# Side-chain replacements in a minibinder against a bacterial cupin domain

The target is an (S)-ureidoglycine aminohydrolase cupin domain-containing protein from Pseudomonadota.

Target sequence: MGVLNLKKLPEIAEDQLEDWGAVPEPIDSEPSLLRGLTLAENEDGSEVGVWTCTPGKWRRKIQDAEMCYFTHGSCTYTDEQGNVTEINAGDMVYFPAMSLGIWEIKEHSRNAYITYKSK

Starting minibinder sequence: RRRRRRRRRRRRRRYYNRVYRQLRRLFQRAVDAYDLFSDEDDGGGSSSSAAARARLDRIERLLWRVKNAEDDDEKEELIREFRREARAFLR

This is the structural model for those sequences.
């Protein structure tokens, strides 16, 4: 597999991203909707790509560690202890493995991500 | 020409075998995520857990359909649908 180049991520039109449908565990009656593009899915289980999400609340339950770099939007993440992290365009966010919490997407948001298994 | 068609069929078969292995890995990640966290709401029982289970069941059914589809266009559509569901499930 060669080098994969996704040019000018912030400028990619939404219709160039694939429809991924609703978030996995929505809290709202109208669930947030995802679009995305996976650049790589590796044999070790790591995944690299982009996702976008419309406004709404949903529960994040992720086994793998994750890094997200947000190019657009505004959201908060509330962890199990009630700590609120405010996330805006330009921010890089790291989620340790086994992170549980609640996303609240306030504006249509976009990020680049990598998920990977951590020890 | 017979050799050329045979070579194309072999390439196509190898491609779909590789794709299927990727889909199995995605499915396992979804299963692990569901199983690992499913007992945190012991007292709750719950509509969200049932919805997640139903979604996981749909993903599993799609995996089986990808394995068993013989038509390439049908296979590609099922692969797209599987990826859509599984990638969303893993967010």
């Amino acid at each position: 597999m060669g080098v994969l180049n996704l040019k000018k991520l912030p400028e990619i039109a939404e219709d160039q991203l694939e429809d991924w449908g609703a978030v996995p565990e929505p809290i709202d009656s109208e669930p947030s909707l995802l679009r995305g593009l996976t650049l790589a899915e590796n044999e070790d289980g790591s995944e690299v790509g982009v996702w976008t999400c419309t406004p709404g609340k949903w529960r994040r339950k992720i086994q793998d560690a994750e890094m997200c770099y947000f190019t657009h939007g505004s959201c908060t993440y509330t962890d199990e202890q009630g700590n609120v992290t405010e996330i805006n365009a330009g921010d890089m966010v790291y989620f340790p493995a086994m992170s549980l919490g609640i996303w609240e997407i306030k504006e249509h948001s976009r990020n680049a991500y990598i998920t990977y298994k951590s020890k | 020409r017979r050799r050329r068609r045979r070579r194309r069929r072999r390439r196509r078969r190898r491609y779909y075998n590789r794709v299927y292995r990727q889909l199995r890995r995605l499915f396992q990640r979804a299963v692990d995520a569901y199983d690992l966290f499913s007992d945190e709401d012991d007292g709750g029982g719950s509509s969200s857990s049932a919805a997640a289970r139903a979604r996981l069941d749909r993903i599993e059914r799609l995996l089986w359909r990808v394995k068993n589809a013989e038509d390439d266009d049908e296979k590609e559509e099922l692969i797209r649908e599987f990826r859509r569901e599984a990638r969303a499930f893993l967010r």

All structures and effects on binding described here were computed, not measured.

1. The first design introduced R3L/A52L/R53K. Binder R3 and R53 had no stable contact with the target, while A52, in helix 2, grazed target E25. The combination was predicted to stabilize the complex and was carried forward. L52 packed against target P24, whereas L3 and K53 made no lasting contact. Leucine suits the nonpolar proline ring and may explain the gain, but it was not tested alone.

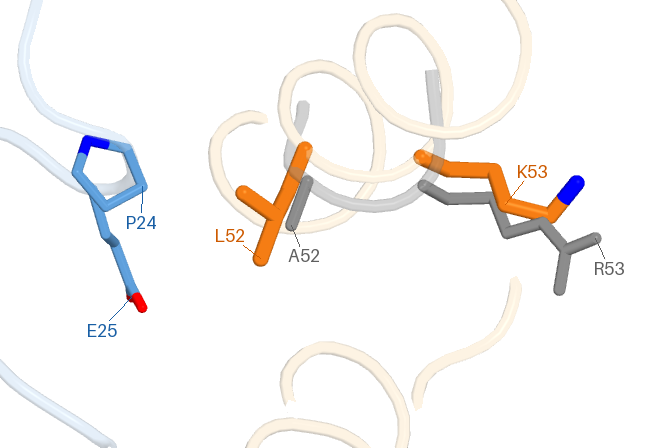
A52L and R53K near target P24 and E25, with old side chains in gray, new ones in orange and target residues in blue. These views use one predicted model apiece and draw its polar contacts as dashes; the text goes by what most predictions agree on, which may be fewer bonds.

2. A88G removed a methyl group in helix 3 that rested on target W20. The modelled interaction got stronger, and the replacement was kept. G88 only brushed target W20, P24 and L34, but binder R84 gained a salt bridge to target D19 and packing on G21, while R55 and R87 gave up some contact. Glycine usually costs helix stability, but here it may have let the helix settle more comfortably against the tryptophan.

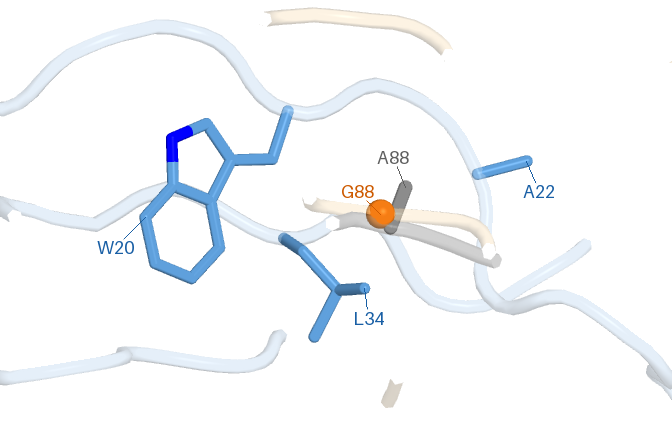
A88G with target W20, A22 and L34.

3. L26R replaced a helix 1 leucine that packed against target E41. This was predicted to destabilize the complex greatly, and design 2 remained the best so far. No reliable binding arrangement emerged, so the arginine's contacts were unknown. A nearby glutamate does not guarantee a useful salt bridge: the leucine may have provided a nonpolar fit that a long, charged side chain could not.

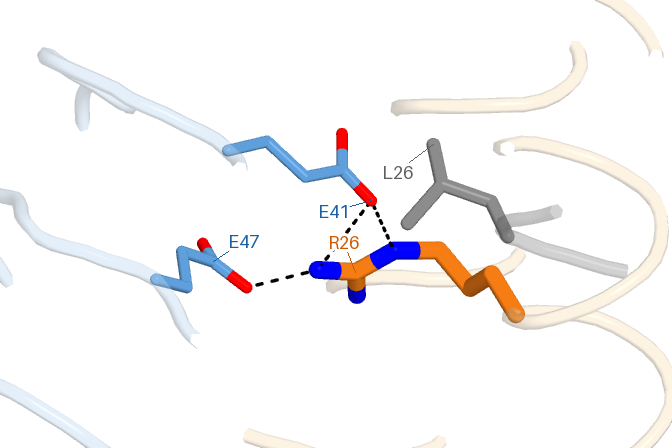
L26R with target E41 and E47.

4. The next design carried R55Q/E77A/R87K. Binder R55 hydrogen-bonded to the backbone of target W20 and A22, and E77 had no regular partner. R87, in helix 3, formed salt bridges with target E18 and E41, packed on W20 and hydrogen-bonded to T38. The modelled interaction became much weaker, and the set was discarded. K87 kept most of those partners, exchanging E18 for E47, but Q55 and A77 made no persistent contact. The lost backbone bonds were a plausible cause, though this design could not separate the replacements.

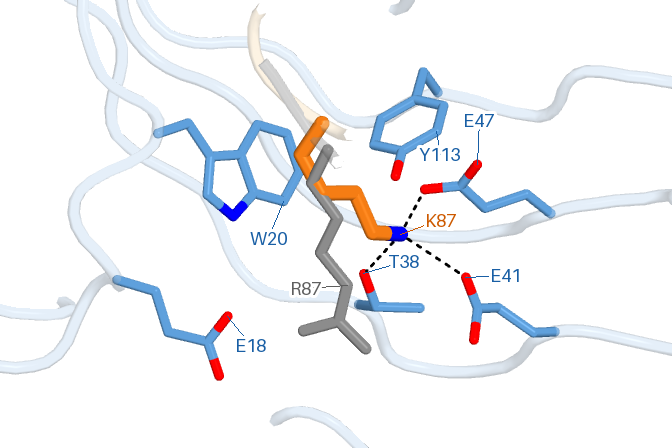
R87K with target E18, W20, T38, E41, E47 and Y113.

5. R55K changed only the helix 2 arginine bonded to the target backbone at W20 and A22. A large destabilization was predicted, so arginine stayed. K55 lay against target P24 without making those bonds, and binder R91 lost its hydrogen bond to target Y113. Since lysine preserved the charge, the site probably depended on the reach and spread of hydrogen-bond donors in arginine's guanidinium group, which glutamine also lacks.

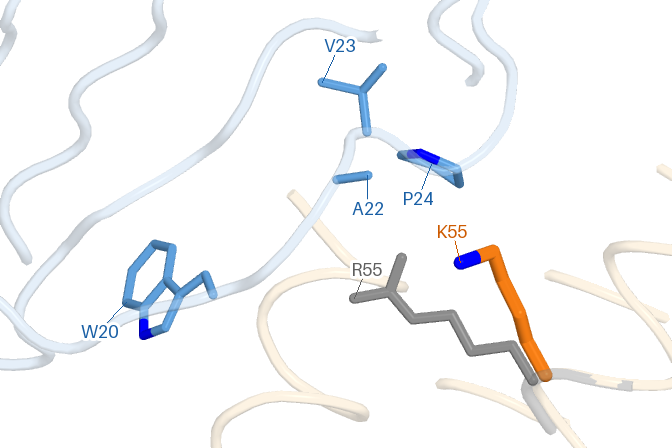
R55K with target W20, A22, V23 and P24.

6. R29T replaced a helix 1 arginine that packed on target G45 and formed a salt bridge with E47. The modelled interaction weakened sharply, and the design was dropped. T29 made only glancing contact with target K117. Short and uncharged, threonine could not pair with the glutamate, which likely accounted for the loss.

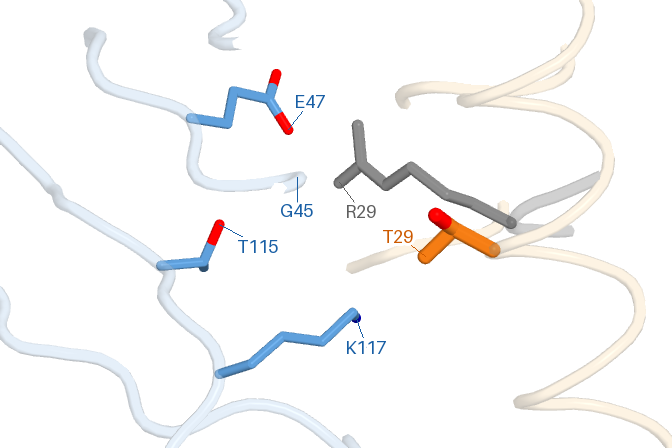
R29T with target G45, E47, T115 and K117.

7. R29W/L36F/F37V altered helix 1. Binder R29 paired with target E47, L36 packed on Q63 and M98, and F37 lay against K61, I62, Q63, M98 and L100. The complex was predicted to be far less stable, and these replacements were rejected. The binder could not be placed with confidence. Tryptophan removed the charge at position 29, as threonine had, but the reshaped hydrophobic pair could also have contributed.

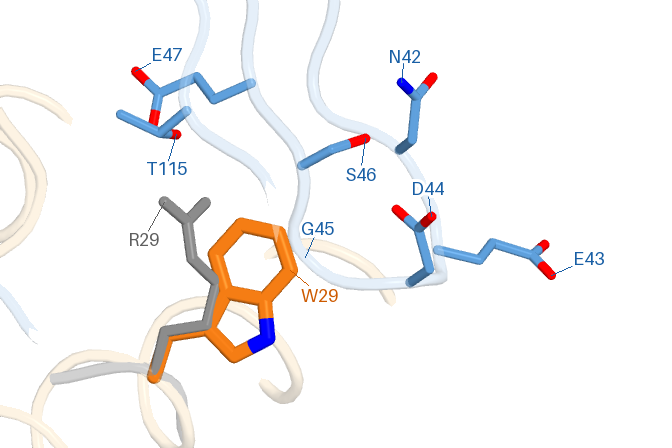
R29W, with the variant laid onto the earlier design's pose, near target E43, G45 and E47.

8. F37R put a charged side chain in place of the ring lying on target K61, I62, Q63, M98 and L100. The modelled interaction was essentially unchanged, and phenylalanine was retained. R37 packed on target P24, E25 and K61 and formed a salt bridge with E25, while binder L36 picked up K61 and I62. These gains may have offset the lost aromatic packing and the contacts that binder R84 also gave up.

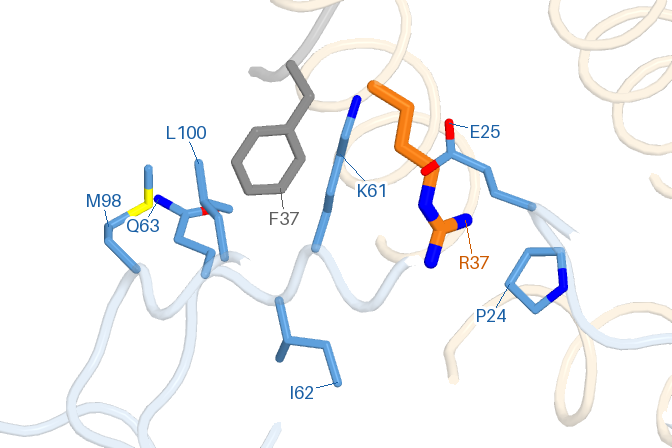
F37R with target P24, E25, K61, I62, M98 and L100.

9. R84D reversed the charge of a helix 3 residue that packed on target D19, W20 and G21 and formed a salt bridge with D19. Predicted stability stayed about level, and design 2 was still the best so far. D84 continued to pack on D19 and W20 but sat near the like charge of target E18. The contacts did not explain this tolerance, which suggested that the original salt bridge contributed little.

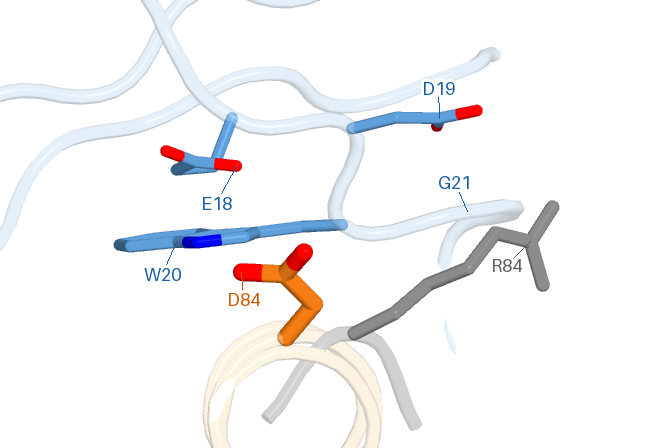
R84D with target E18, D19, W20 and G21.

10. L90P replaced a leucine at the end of helix 3 that lightly touched target I62. It was predicted to destabilize the complex severely and was not kept. No dependable model of the complex resulted. Proline lacks a backbone hydrogen-bond donor and restricts the chain, so it may have distorted the helix end and displaced binder R91, which lay among target W20, L34, W51, W58 and Y113.

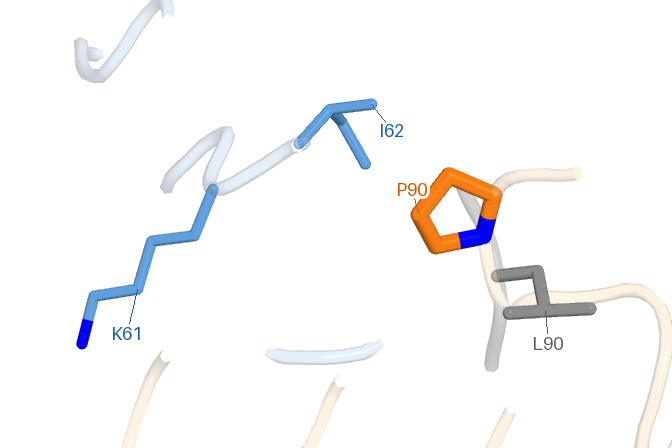
L90P, with the variant laid onto the earlier design's pose, near target K61 and I62.

11. R87K was next tested alone, replacing the arginine that contacted target E18, W20, T38 and E41. The modelled interaction strengthened, making this the best design so far. K87 held W20, T38 and E41 and formed a salt bridge with E47, while binder R83 took over E18 and also hydrogen-bonded to T38. The slimmer lysine probably made room for both residues to engage this acidic surface. The loss in design 4 thus more likely came from its other replacements, particularly R55Q.

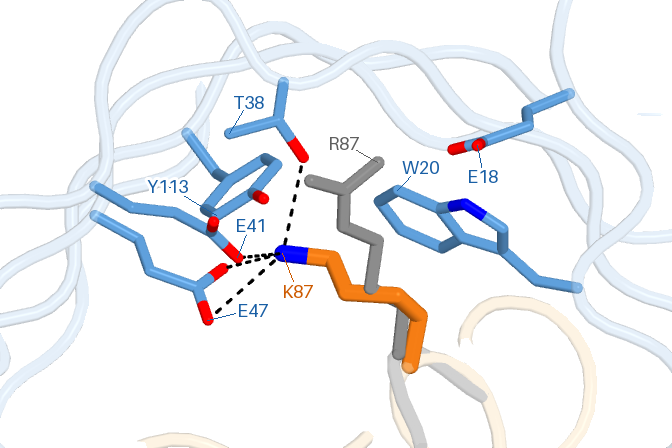
R87K with target E18, W20, T38, E41, E47 and Y113.

12. R25Y/F89M/L90Q changed binder R25, which packed on target E43, and F89 and L90, which grazed P24 and I62, respectively. The predicted complex was much less stable, and the set was abandoned. Y25 found no consistent partner, and M89 and Q90 touched the target only lightly. Binder L26 left target E41, and binder R29 switched from E47 to D64. Helix 1 may have lost its seating, although no single replacement could be blamed.

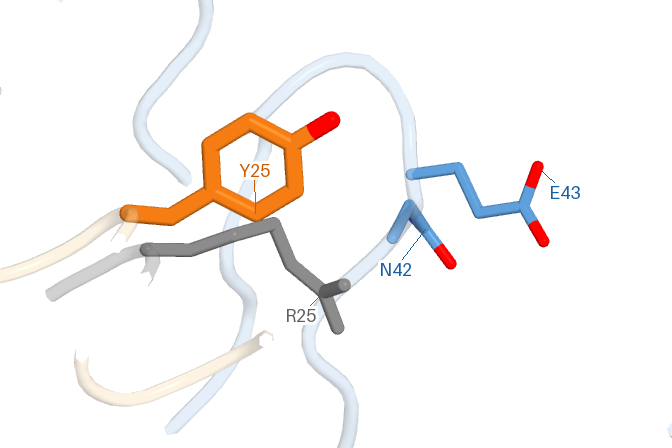
R25Y with target N42 and E43.

13. In R25N/R84L/F89V, the original residues touched target E43, the D19 to G21 stretch and, faintly, P24, respectively. The modelled interaction was far weaker, leaving design 11 in place. N25 lost steady contact, L84 packed on target E18, and V89 still skimmed P24. Binder L26 and R29 changed as in design 12, and L52 left P24. Both designs altered positions 25 and 89, making these suspects without distinguishing between them.

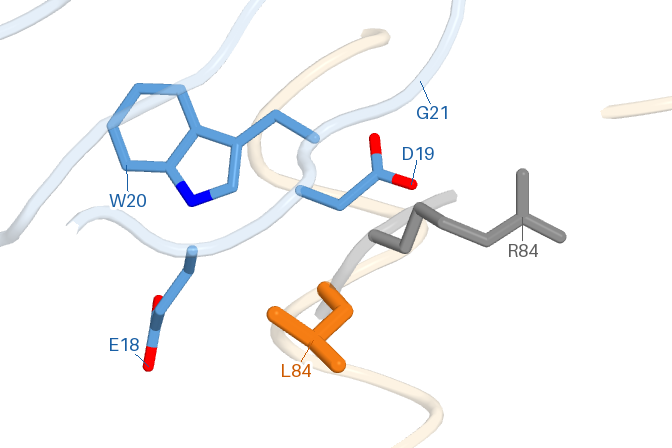
R84L with target E18, D19, W20 and G21.

14. R6G/S38V/K87R combined replacements at binder R6 and S38, neither in regular contact with the target, with one at K87, which engaged target W20, T38, E41 and E47. The design was predicted to destabilize the complex and was set aside. G6 and V38 gained no partners. R87 reclaimed target E18 but lacked lysine's bridges to E41 and E47, and binder R83 lost E18 and T38. This largely undid the gains of design 11, a likely explanation, though the other replacements may have contributed.

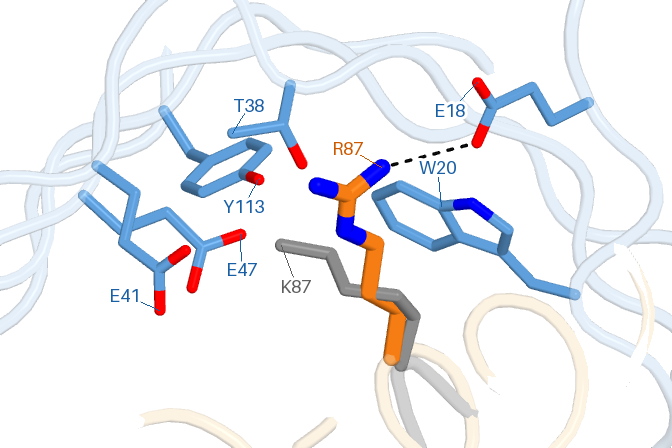
K87R with target E18, W20, T38, E41, E47 and Y113.

15. L52Y/R55Y/K87N replaced the leucine on target P24 and E25, the arginine bonded to the W20 and A22 backbone, and the lysine paired with E41 and E47. The modelled interaction weakened greatly, and none was retained. The binder shifted on the target: neither tyrosine held a contact, and N87 packed on target V23 and P24. Losing the backbone bonds and salt bridges together probably removed what had held the binder in register.

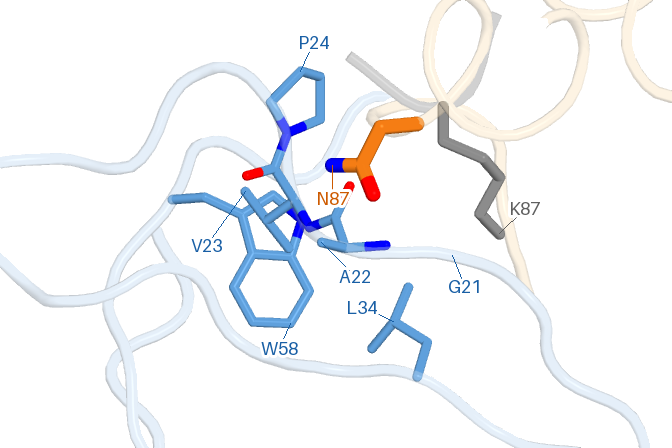
K87N, with the old binder laid onto the new pose, near target V23, P24, L34 and W58.

16. R8P replaced an arginine early in helix 1 that had no sustained target contact. Predicted stability hardly changed, and design 11 remained the best so far. P8 likewise made no contact. Unlike proline at position 90, it lay away from the interface, where a local disturbance of the helix presumably mattered little.

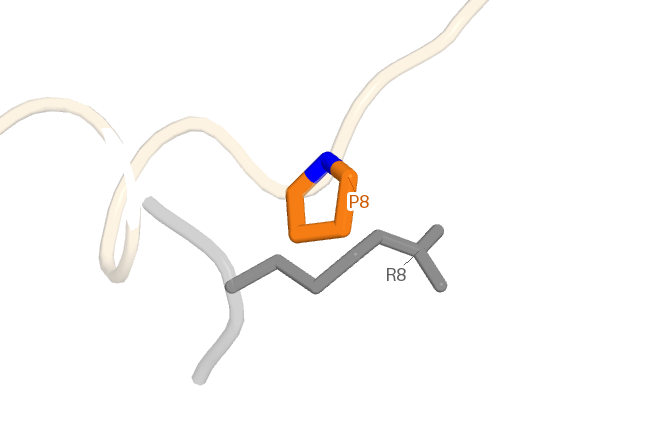
R8P, with no target residue close enough to be drawn.

17. R25Q/F37I/R91Y changed the arginine on target E43, the phenylalanine on K61, I62, M98 and L100, and the terminal arginine. Binder R91 packed on target W20, L34, W51, W58 and Y113, formed a salt bridge with E47 and hydrogen-bonded to Y113. A large loss of stability was predicted, and the design was discarded. Q25 bonded to the E43 backbone, I37 touched target R59 and K61, and Y91 packed extensively in the aromatic pocket and hydrogen-bonded to E47. These contacts apparently could not compensate for the lost salt bridge and hydrophobic packing, but the individual effects were unresolved.

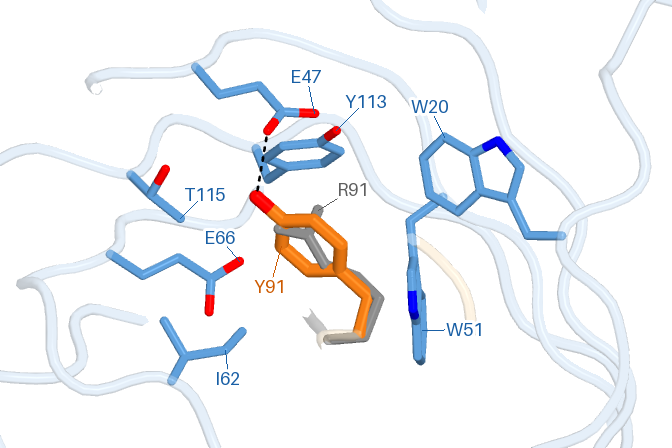
R91Y with target W20, E47, W51, I62 and Y113.

18. G88A restored a methyl group where glycine lightly touched target W20, A22, P24 and L34. The modelled interaction became much weaker, so glycine stayed. A88 packed on W20, and binder R83 lost its packing on target E18. Together with design 2, this suggested that even a methyl group hindered the fit of helix 3, despite making a contact of its own.

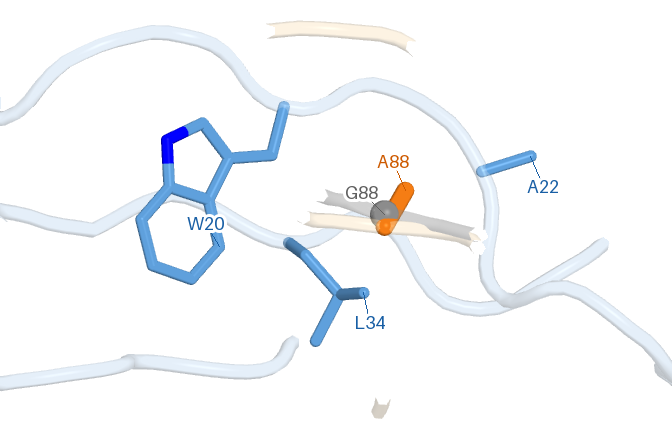
G88A with target W20, A22 and L34.

The best design overall was design 11, carrying R3L/A52L/R53K/R87K/A88G. Its interface was modelled with confidence, and it was predicted to form a much more stable complex than the starting design.

Final sequence: RRLRRRRRRRRRRRYYNRVYRQLRRLFQRAVDAYDLFSDEDDGGGSSSSAALKARLDRIERLLWRVKNAEDDDEKEELIREFRREAKGFLR

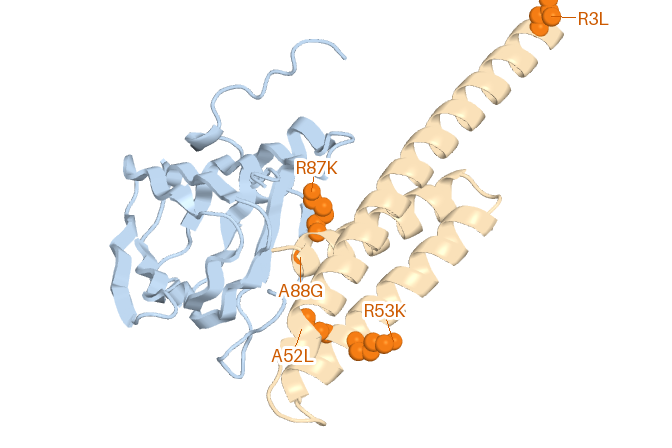
The final complex, with the target in pale blue, the binder in pale orange and side chains that differ from the start as orange spheres.

The predictions favored a binder that fitted closely around target W20 and supplied positive charge to the acidic surface of E18, E41 and E47. In helix 3, this meant glycine at position 88 and lysine at 87, with R83 alongside. Terminal R91 occupied the aromatic pocket and paired with target E47, although it was never replaced alone. In helix 2, the models favored arginine at 55 for hydrogen bonds to the target backbone, and leucine at 52 plausibly helped by covering target P24. In helix 1, they favored leucine at 26 against target E41 and arginine at 29 for E47. Binder L36 and F37 covered the patch around target M98, and the evidence for keeping R25 came only from combined replacements.

There was predicted latitude for arginine at binder position 37, aspartate at 84 and proline at 8. The models argued against arginine at 26, a short neutral residue at 29, lysine at 55, even a methyl group at 88, and proline at 90. Conserving charge was no guide by itself: changing arginine to lysine strengthened the modelled interaction at position 87 and greatly weakened it at 55.